A site that mixes positive charges, negative charges and small nonpolar patches poses a chemical problem: a binder must cover it closely while giving new partners to the polar groups it takes away from water. Here that surface belongs to histone deacetylase complex subunit SAP18 from Schistocerca, and the binder is a nanobody. Every structure and binding effect described here is predicted by computer, not measured.

Target sequence: MATSCTELCDSWSSSDGQQQTRVDREKTCPMLIRVFPSEGRHHSLAYYQDGQTPVSELHLYSWMDATLDELSKCVARLMPDVASEGTHLVFARVFPDKRPECEPGSYAMKEVGVVCCGVAGLDDGKTLAQAKFCPGDFLDVAVLPGRRPRYSY

Starting nanobody: QVQLVESGGGLAKPGGSLRLSCVATGTIYRINAMGWYRQAPGKDRELVAEIFSNGGTDYADSVKGRFTISRDDAKNAVYLQMSDLKSEDTAVYYCNINESFYDGGTKVQYGYWGQGTRVTVSS

Numbering runs sequentially along each chain, not by an antibody scheme. Residues belong to the binder unless marked as the target's.

At the start, the nanobody's CDR3 loop pairs its backbone with target M109 and E111, CDR2 meets target R41 and S44, and the framework adds further contacts. This design is the first running best, and each trial modifies whichever design holds that place.

## Trial 1: Position 110

Y110 in CDR3 rests against target D97, R99 and A108. What does Y to W at position 110 do?

The variant is expected to be a weaker binder. W110 keeps target R99 and A108 but loses target D97, so the larger ring probably fits this patch less well.

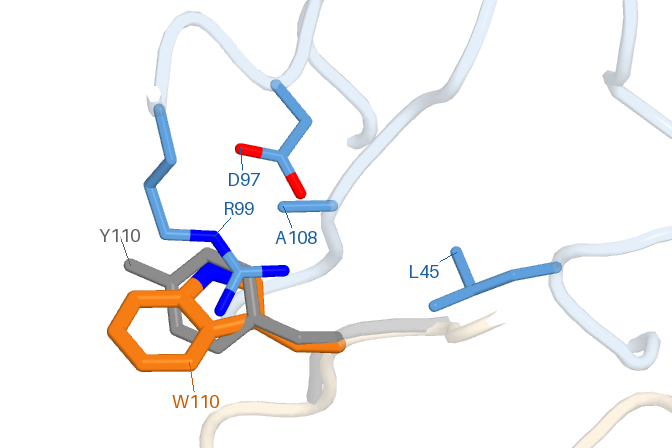
Y to W at position 110 beside target L45, D97, R99 and A108, with the old side chain gray, the new one orange and target residues blue. Throughout, dashed lines are the polar contacts of just the one model drawn; the text counts only contacts that most of the models share.

## Trial 2: Positions 98 and 112

In CDR3, N98 hydrogen-bonds to target S44, while Y112 lies against target R99 and hydrogen-bonds to it. What follows from N to G at position 98 with Y to I at position 112?

By the model, this design is far less likely to bind, and it cannot be placed reliably on the target. Both replacements remove hydrogen-bonding groups, a plausible cause, but their effects cannot be separated.

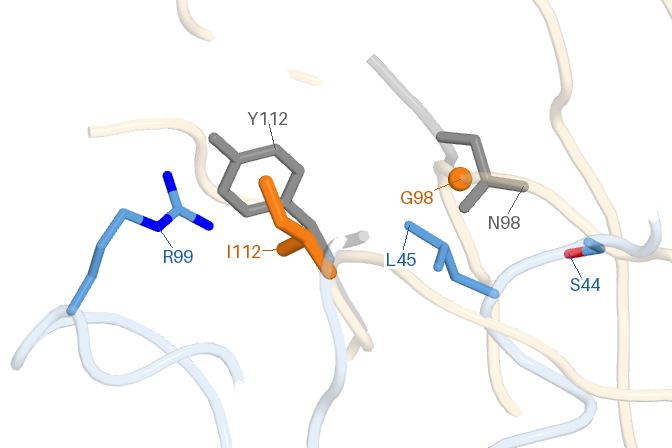
N to G at position 98 and Y to I at position 112, overlaid on the earlier pose near target S44, L45 and R99.

## Trial 3: Position 107

K107 in CDR3 touches target E111, and their backbones share a hydrogen bond. How does K to Y at position 107 fare?

Predicted binding is about the same, so K107 stays. Y107 preserves both interactions, and it and Y102 now reach target Y153. The backbone pairing probably matters more than the side chain.

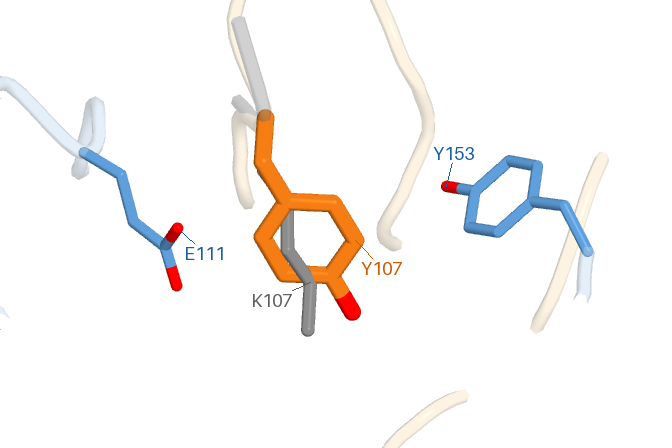
K to Y at position 107, with target E111 and Y153.

## Trial 4: Positions 58 and 106

D58 in CDR2 only grazes target Y47, and T106 in CDR3 leans on target K110. What comes of D to N at position 58 with T to S at position 106?

The pair is predicted to stabilize the complex and joins the running best. N58 and E50 both gain hydrogen bonds to target Y47, while S106 still touches target K110. N98 trades its hydrogen bond to target S44 for packing. The new bonds may explain the gain, though neither replacement is tested alone.

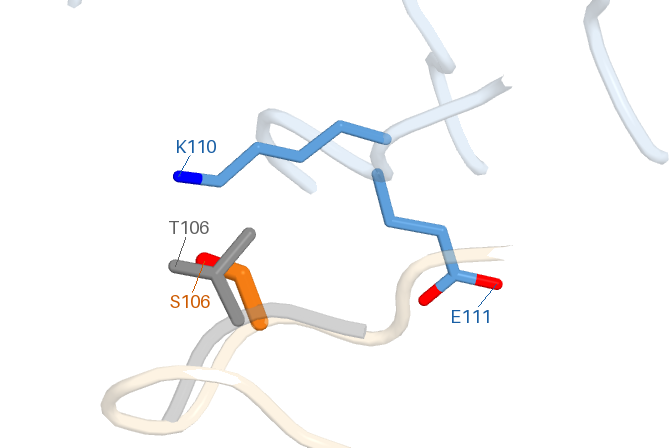
T to S at position 106, with target K110 and E111.

## Trial 5: Positions 58 and 103

N58 now hydrogen-bonds to target Y47, and D103 in CDR3 just brushes target K110. What about N to Y at position 58 with D to T at position 103?

A much weaker binder is expected, with no dependable arrangement from which to read contacts. Crowding near target Y47 or the loss of a negative charge near target K110 could be responsible.

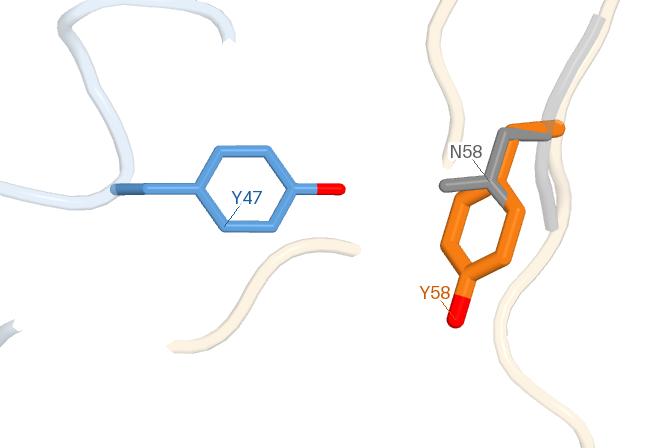
N to Y at position 58, overlaid on the earlier pose beside target Y47.

## Trial 6: Position 54

N54 in CDR2 makes only slight contact with target R41. What does N to D at position 54 change?

The result is expected to be a stronger binder and becomes the running best. D54 forms a salt bridge with target R41. Aspartate has nearly the shape of asparagine, so its negative charge is the likely source of the gain.

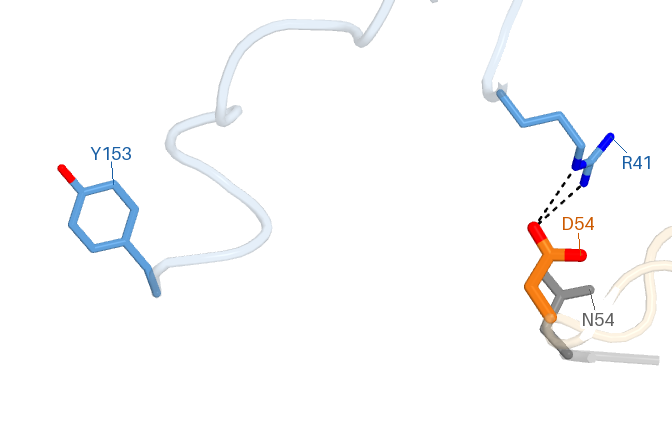
N to D at position 54, with target R41 and Y153.

## Trial 7: Position 98

N98 now sits against target S44 and L45 and hydrogen-bonds to the latter's backbone. How does the interface respond to N to W at position 98?

The replacement is predicted to destabilize the complex greatly. W98 touches target H43, S44 and L45 but lacks the hydrogen bond. E50 also parts from target Y47, and R45 loses a backbone hydrogen bond to target Q52, suggesting that the bulky ring disturbs the wider fit.

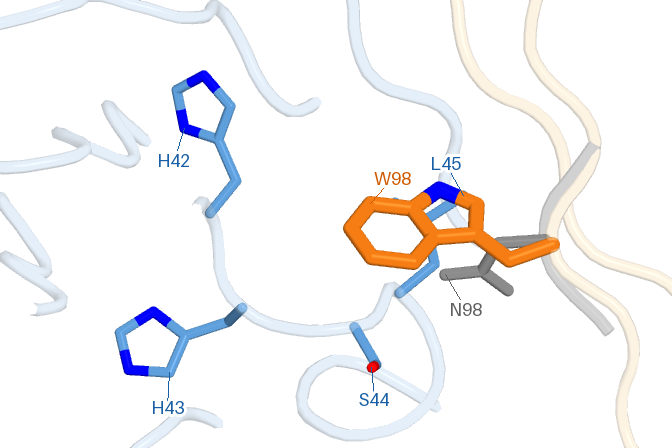
N to W at position 98, with target H42, H43, S44 and L45.

## Trial 8: Position 109

Q109 in CDR3 pairs backbone to backbone with target M109. What is the effect of Q to Y at position 109?

The model finds binding about equally likely, and Q109 stays. Y109 keeps the pairing, contacts target H42, M109 and E111, and hydrogen-bonds to the last. Lost hydrogen bonds from R45 to target Q52 and E50 to target S44 may offset this, although N98 gains one to target S44.

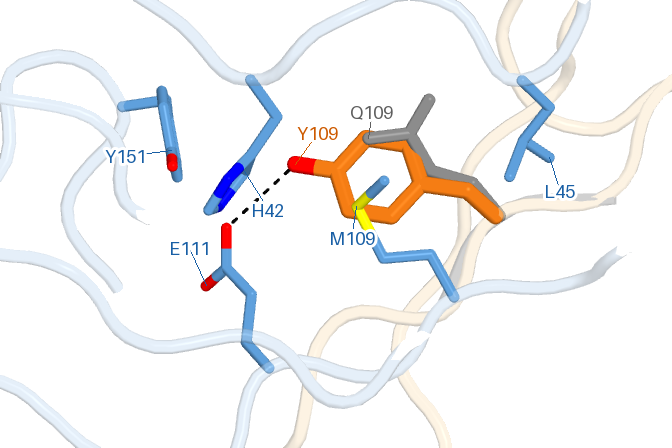
Q to Y at position 109, with target H42, L45, M109, E111 and Y151.

## Trial 9: Position 52

F52 in CDR2 lies against target R41. Where does F to P at position 52 lead?

Binding becomes less likely, by the model. P52 still touches target R41, but the hydrogen bond to target S44 passes from E50 to N98. Proline offers arginine no aromatic face and constrains the backbone, and either could account for the loss.

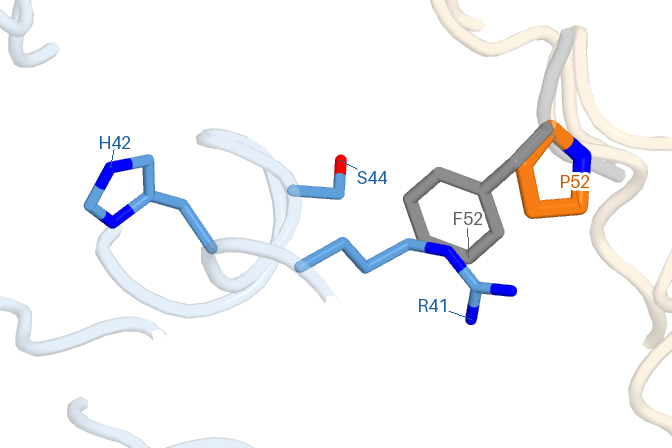
F to P at position 52, with target R41, H42 and S44.

## Trial 10: Position 109

Q109 holds target M109 through its backbone. What happens with Q to M at position 109?

Predicted stability holds level, and the replacement is not kept. The new methionine retains the backbone bond and nestles against target M109. As with tyrosine, extra side-chain contact seems to add little here.

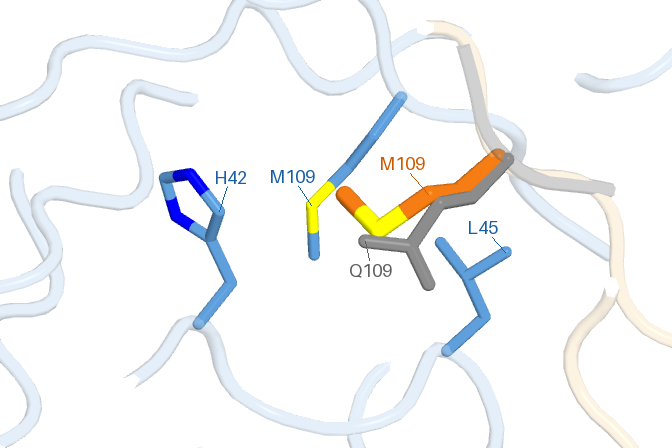
Q to M at position 109, with target H42, L45 and M109.

## Trial 11: Position 98

N98 touches target S44 and L45, with a hydrogen bond to the target backbone. How does N to F at position 98 compare?

This variant is expected to be a far weaker binder. F98 contacts target S44, L45 and A46, while E50 loses its packing against target Y47. The ring cannot replace the hydrogen bond and is probably too large for the space.

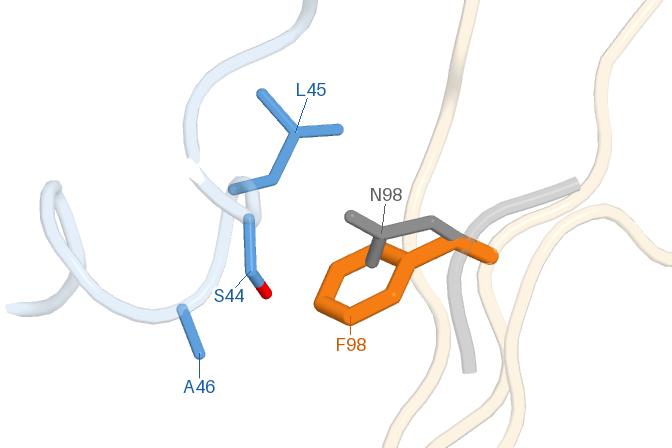
N to F at position 98, with target S44, L45 and A46.

## Trial 12: Position 107

K107 lies alongside target E111, backbone bonded to backbone. What does K to N at position 107 bring?

The variant is expected to bind about as well, leaving the running best unchanged. N107 keeps both interactions, and F52 gains contact with target S44. Lysine's positive charge appears dispensable despite the neighboring acid.

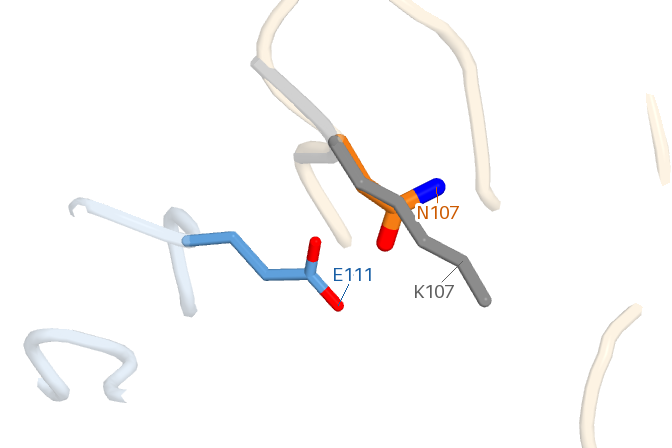
K to N at position 107, with target E111.

## Trial 13: Positions 58 and 111

In the running best, N58 only skims target Y47, while the backbone of G111 in CDR3 hydrogen-bonds to target R99. What results from N to D at position 58 with G to S at position 111?

Together they are predicted to destabilize the complex. D58 has no consistent target contact, and S111 touches target L45 instead of bonding to target R99. E50's packing against target Y47 and R45's backbone bond to target Q52 also go. Either the added charge or the loss of glycine's flexibility might be to blame.

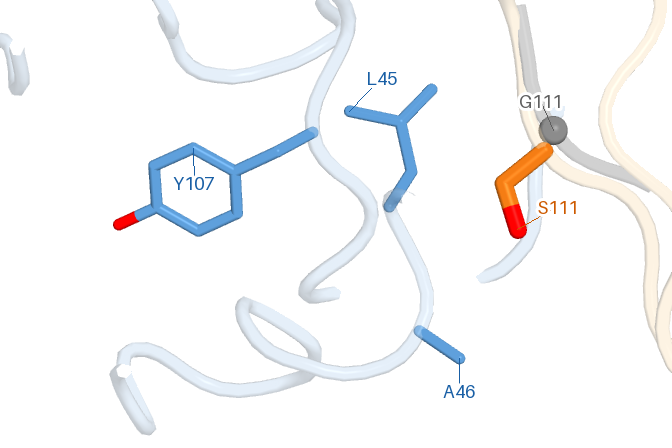
G to S at position 111, with target L45, A46 and Y107.

## Trial 14: Position 106

S106 rests on target K110. How does S to N at position 106 turn out?

By the model, binding is about as likely as before, so S106 stays. N106 keeps the contact, and D103 gains a salt bridge to target K110. The contacts do not explain why that bridge brings no benefit.

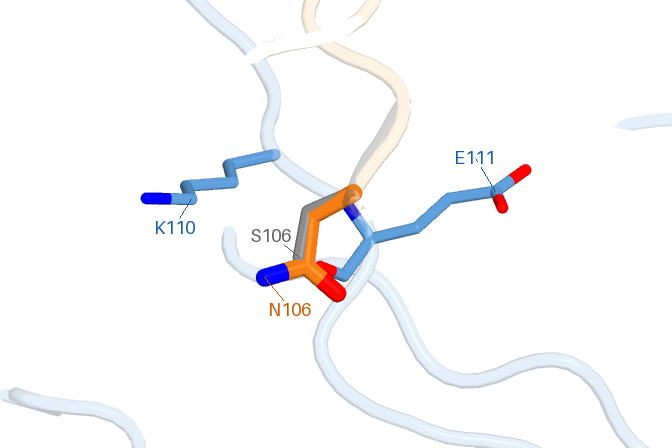
S to N at position 106, with target K110 and E111.

## Trial 15: Position 112

Y112 meets target R99 through both packing and a hydrogen bond. What does Y to F at position 112 mean for the complex?

Its predicted stability is essentially unchanged, and Y112 stays. F112 keeps the packing without the hydrogen bond. Elsewhere, D103 gains a salt bridge to target K110 and R45 loses its backbone bond to target Q52. The ring may matter more than its hydroxyl.

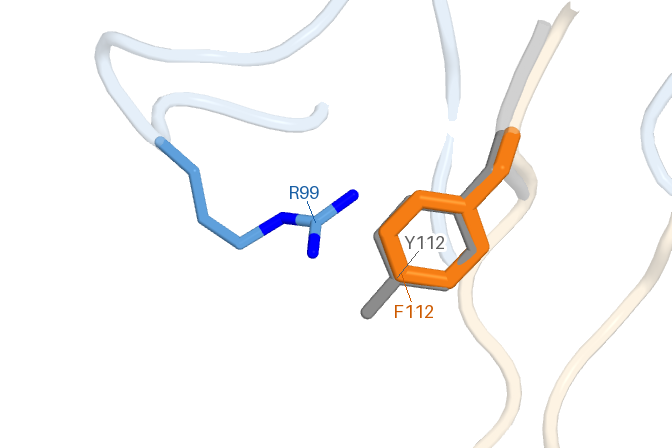
Y to F at position 112, with target R99.

## Trial 16: Positions 54 and 106

D54 forms a salt bridge with target R41, and S106 touches target K110. What follows D to N at position 54 with S to D at position 106?

The design is expected to be a weaker binder. D106 gains a salt bridge to target K110, but N54 scarcely reaches target R41. Since trial 6 isolates position 54, the likely reading is that the new bridge fails to make up for the lost one.

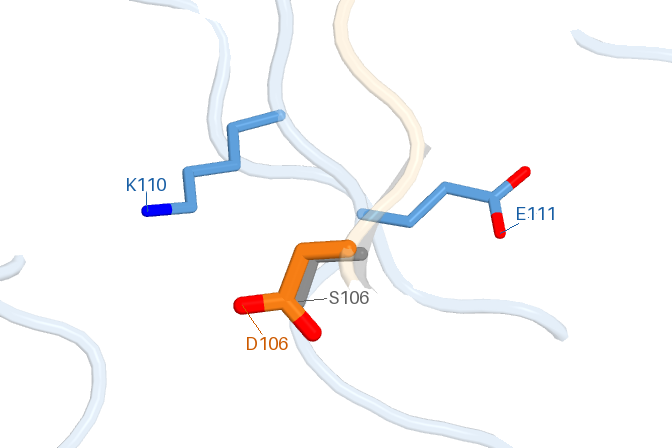
S to D at position 106, with target K110 and E111.

## Trial 17: Position 98

N98 fits against target S44 and L45 and bonds to the latter's backbone. What does N to V at position 98 do?

It makes binding less likely, by the model. V98 retains only the packing against target L45. E50 loses its hydrogen bond to target S44, though Q109 gains packing against target M109. Valine probably costs less than the aromatic rings because it gives up the polar bond without adding their bulk.

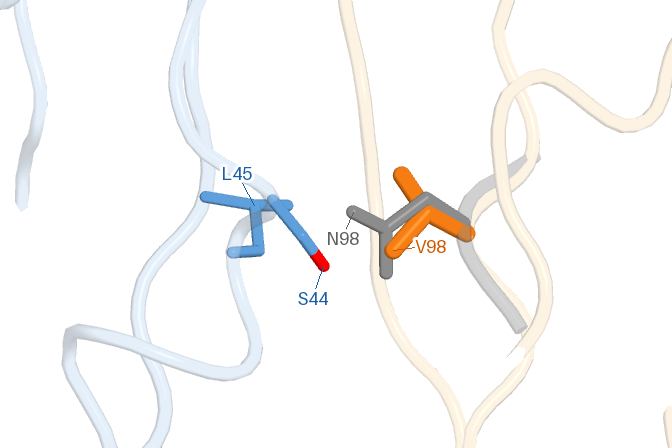
N to V at position 98, with target S44 and L45.

## What this target wants

The overall best is the design from trial 6: QVQLVESGGGLAKPGGSLRLSCVATGTIYRINAMGWYRQAPGKDRELVAEIFSDGGTNYADSVKGRFTISRDDAKNAVYLQMSDLKSEDTAVYYCNINESFYDGGSKVQYGYWGQGTRVTVSS

It carries N to D at position 54, D to N at position 58 and T to S at position 106, and is expected to be a much stronger binder than the start, with a confidently modelled interface.

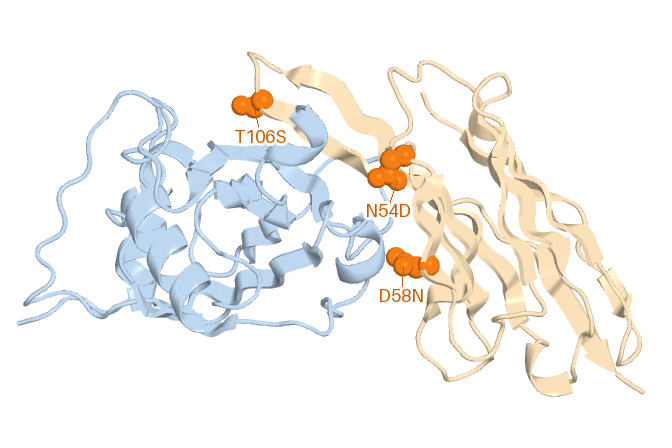
The final complex, with the target pale blue, the binder pale orange and the side chains that differ from the start as orange spheres.

In CDR2, the predictions favor an acid at position 54 and an aromatic ring at 52, both facing target R41, while E50 hydrogen-bonds to target S44 and Y47. N58 and S106 are supported only as a pair.

In CDR3, they favor a compact, polar asparagine at 98 against target S44 and L45, and tyrosine over tryptophan at 110. Either tyrosine or phenylalanine serves at 112 beside target R99. Positions 107 and 109 hold the target strand through their backbones and tolerate varied side chains. Framework residues Y37, R45 and W113 also carry contacts but go untested.

The predictions argue against nonpolar or, especially, bulky residues at 98, proline at 52, and removing the charge at 54. Keeping G111 is prudent, though it is never replaced alone. Extra contacts by themselves do not reliably improve predicted binding.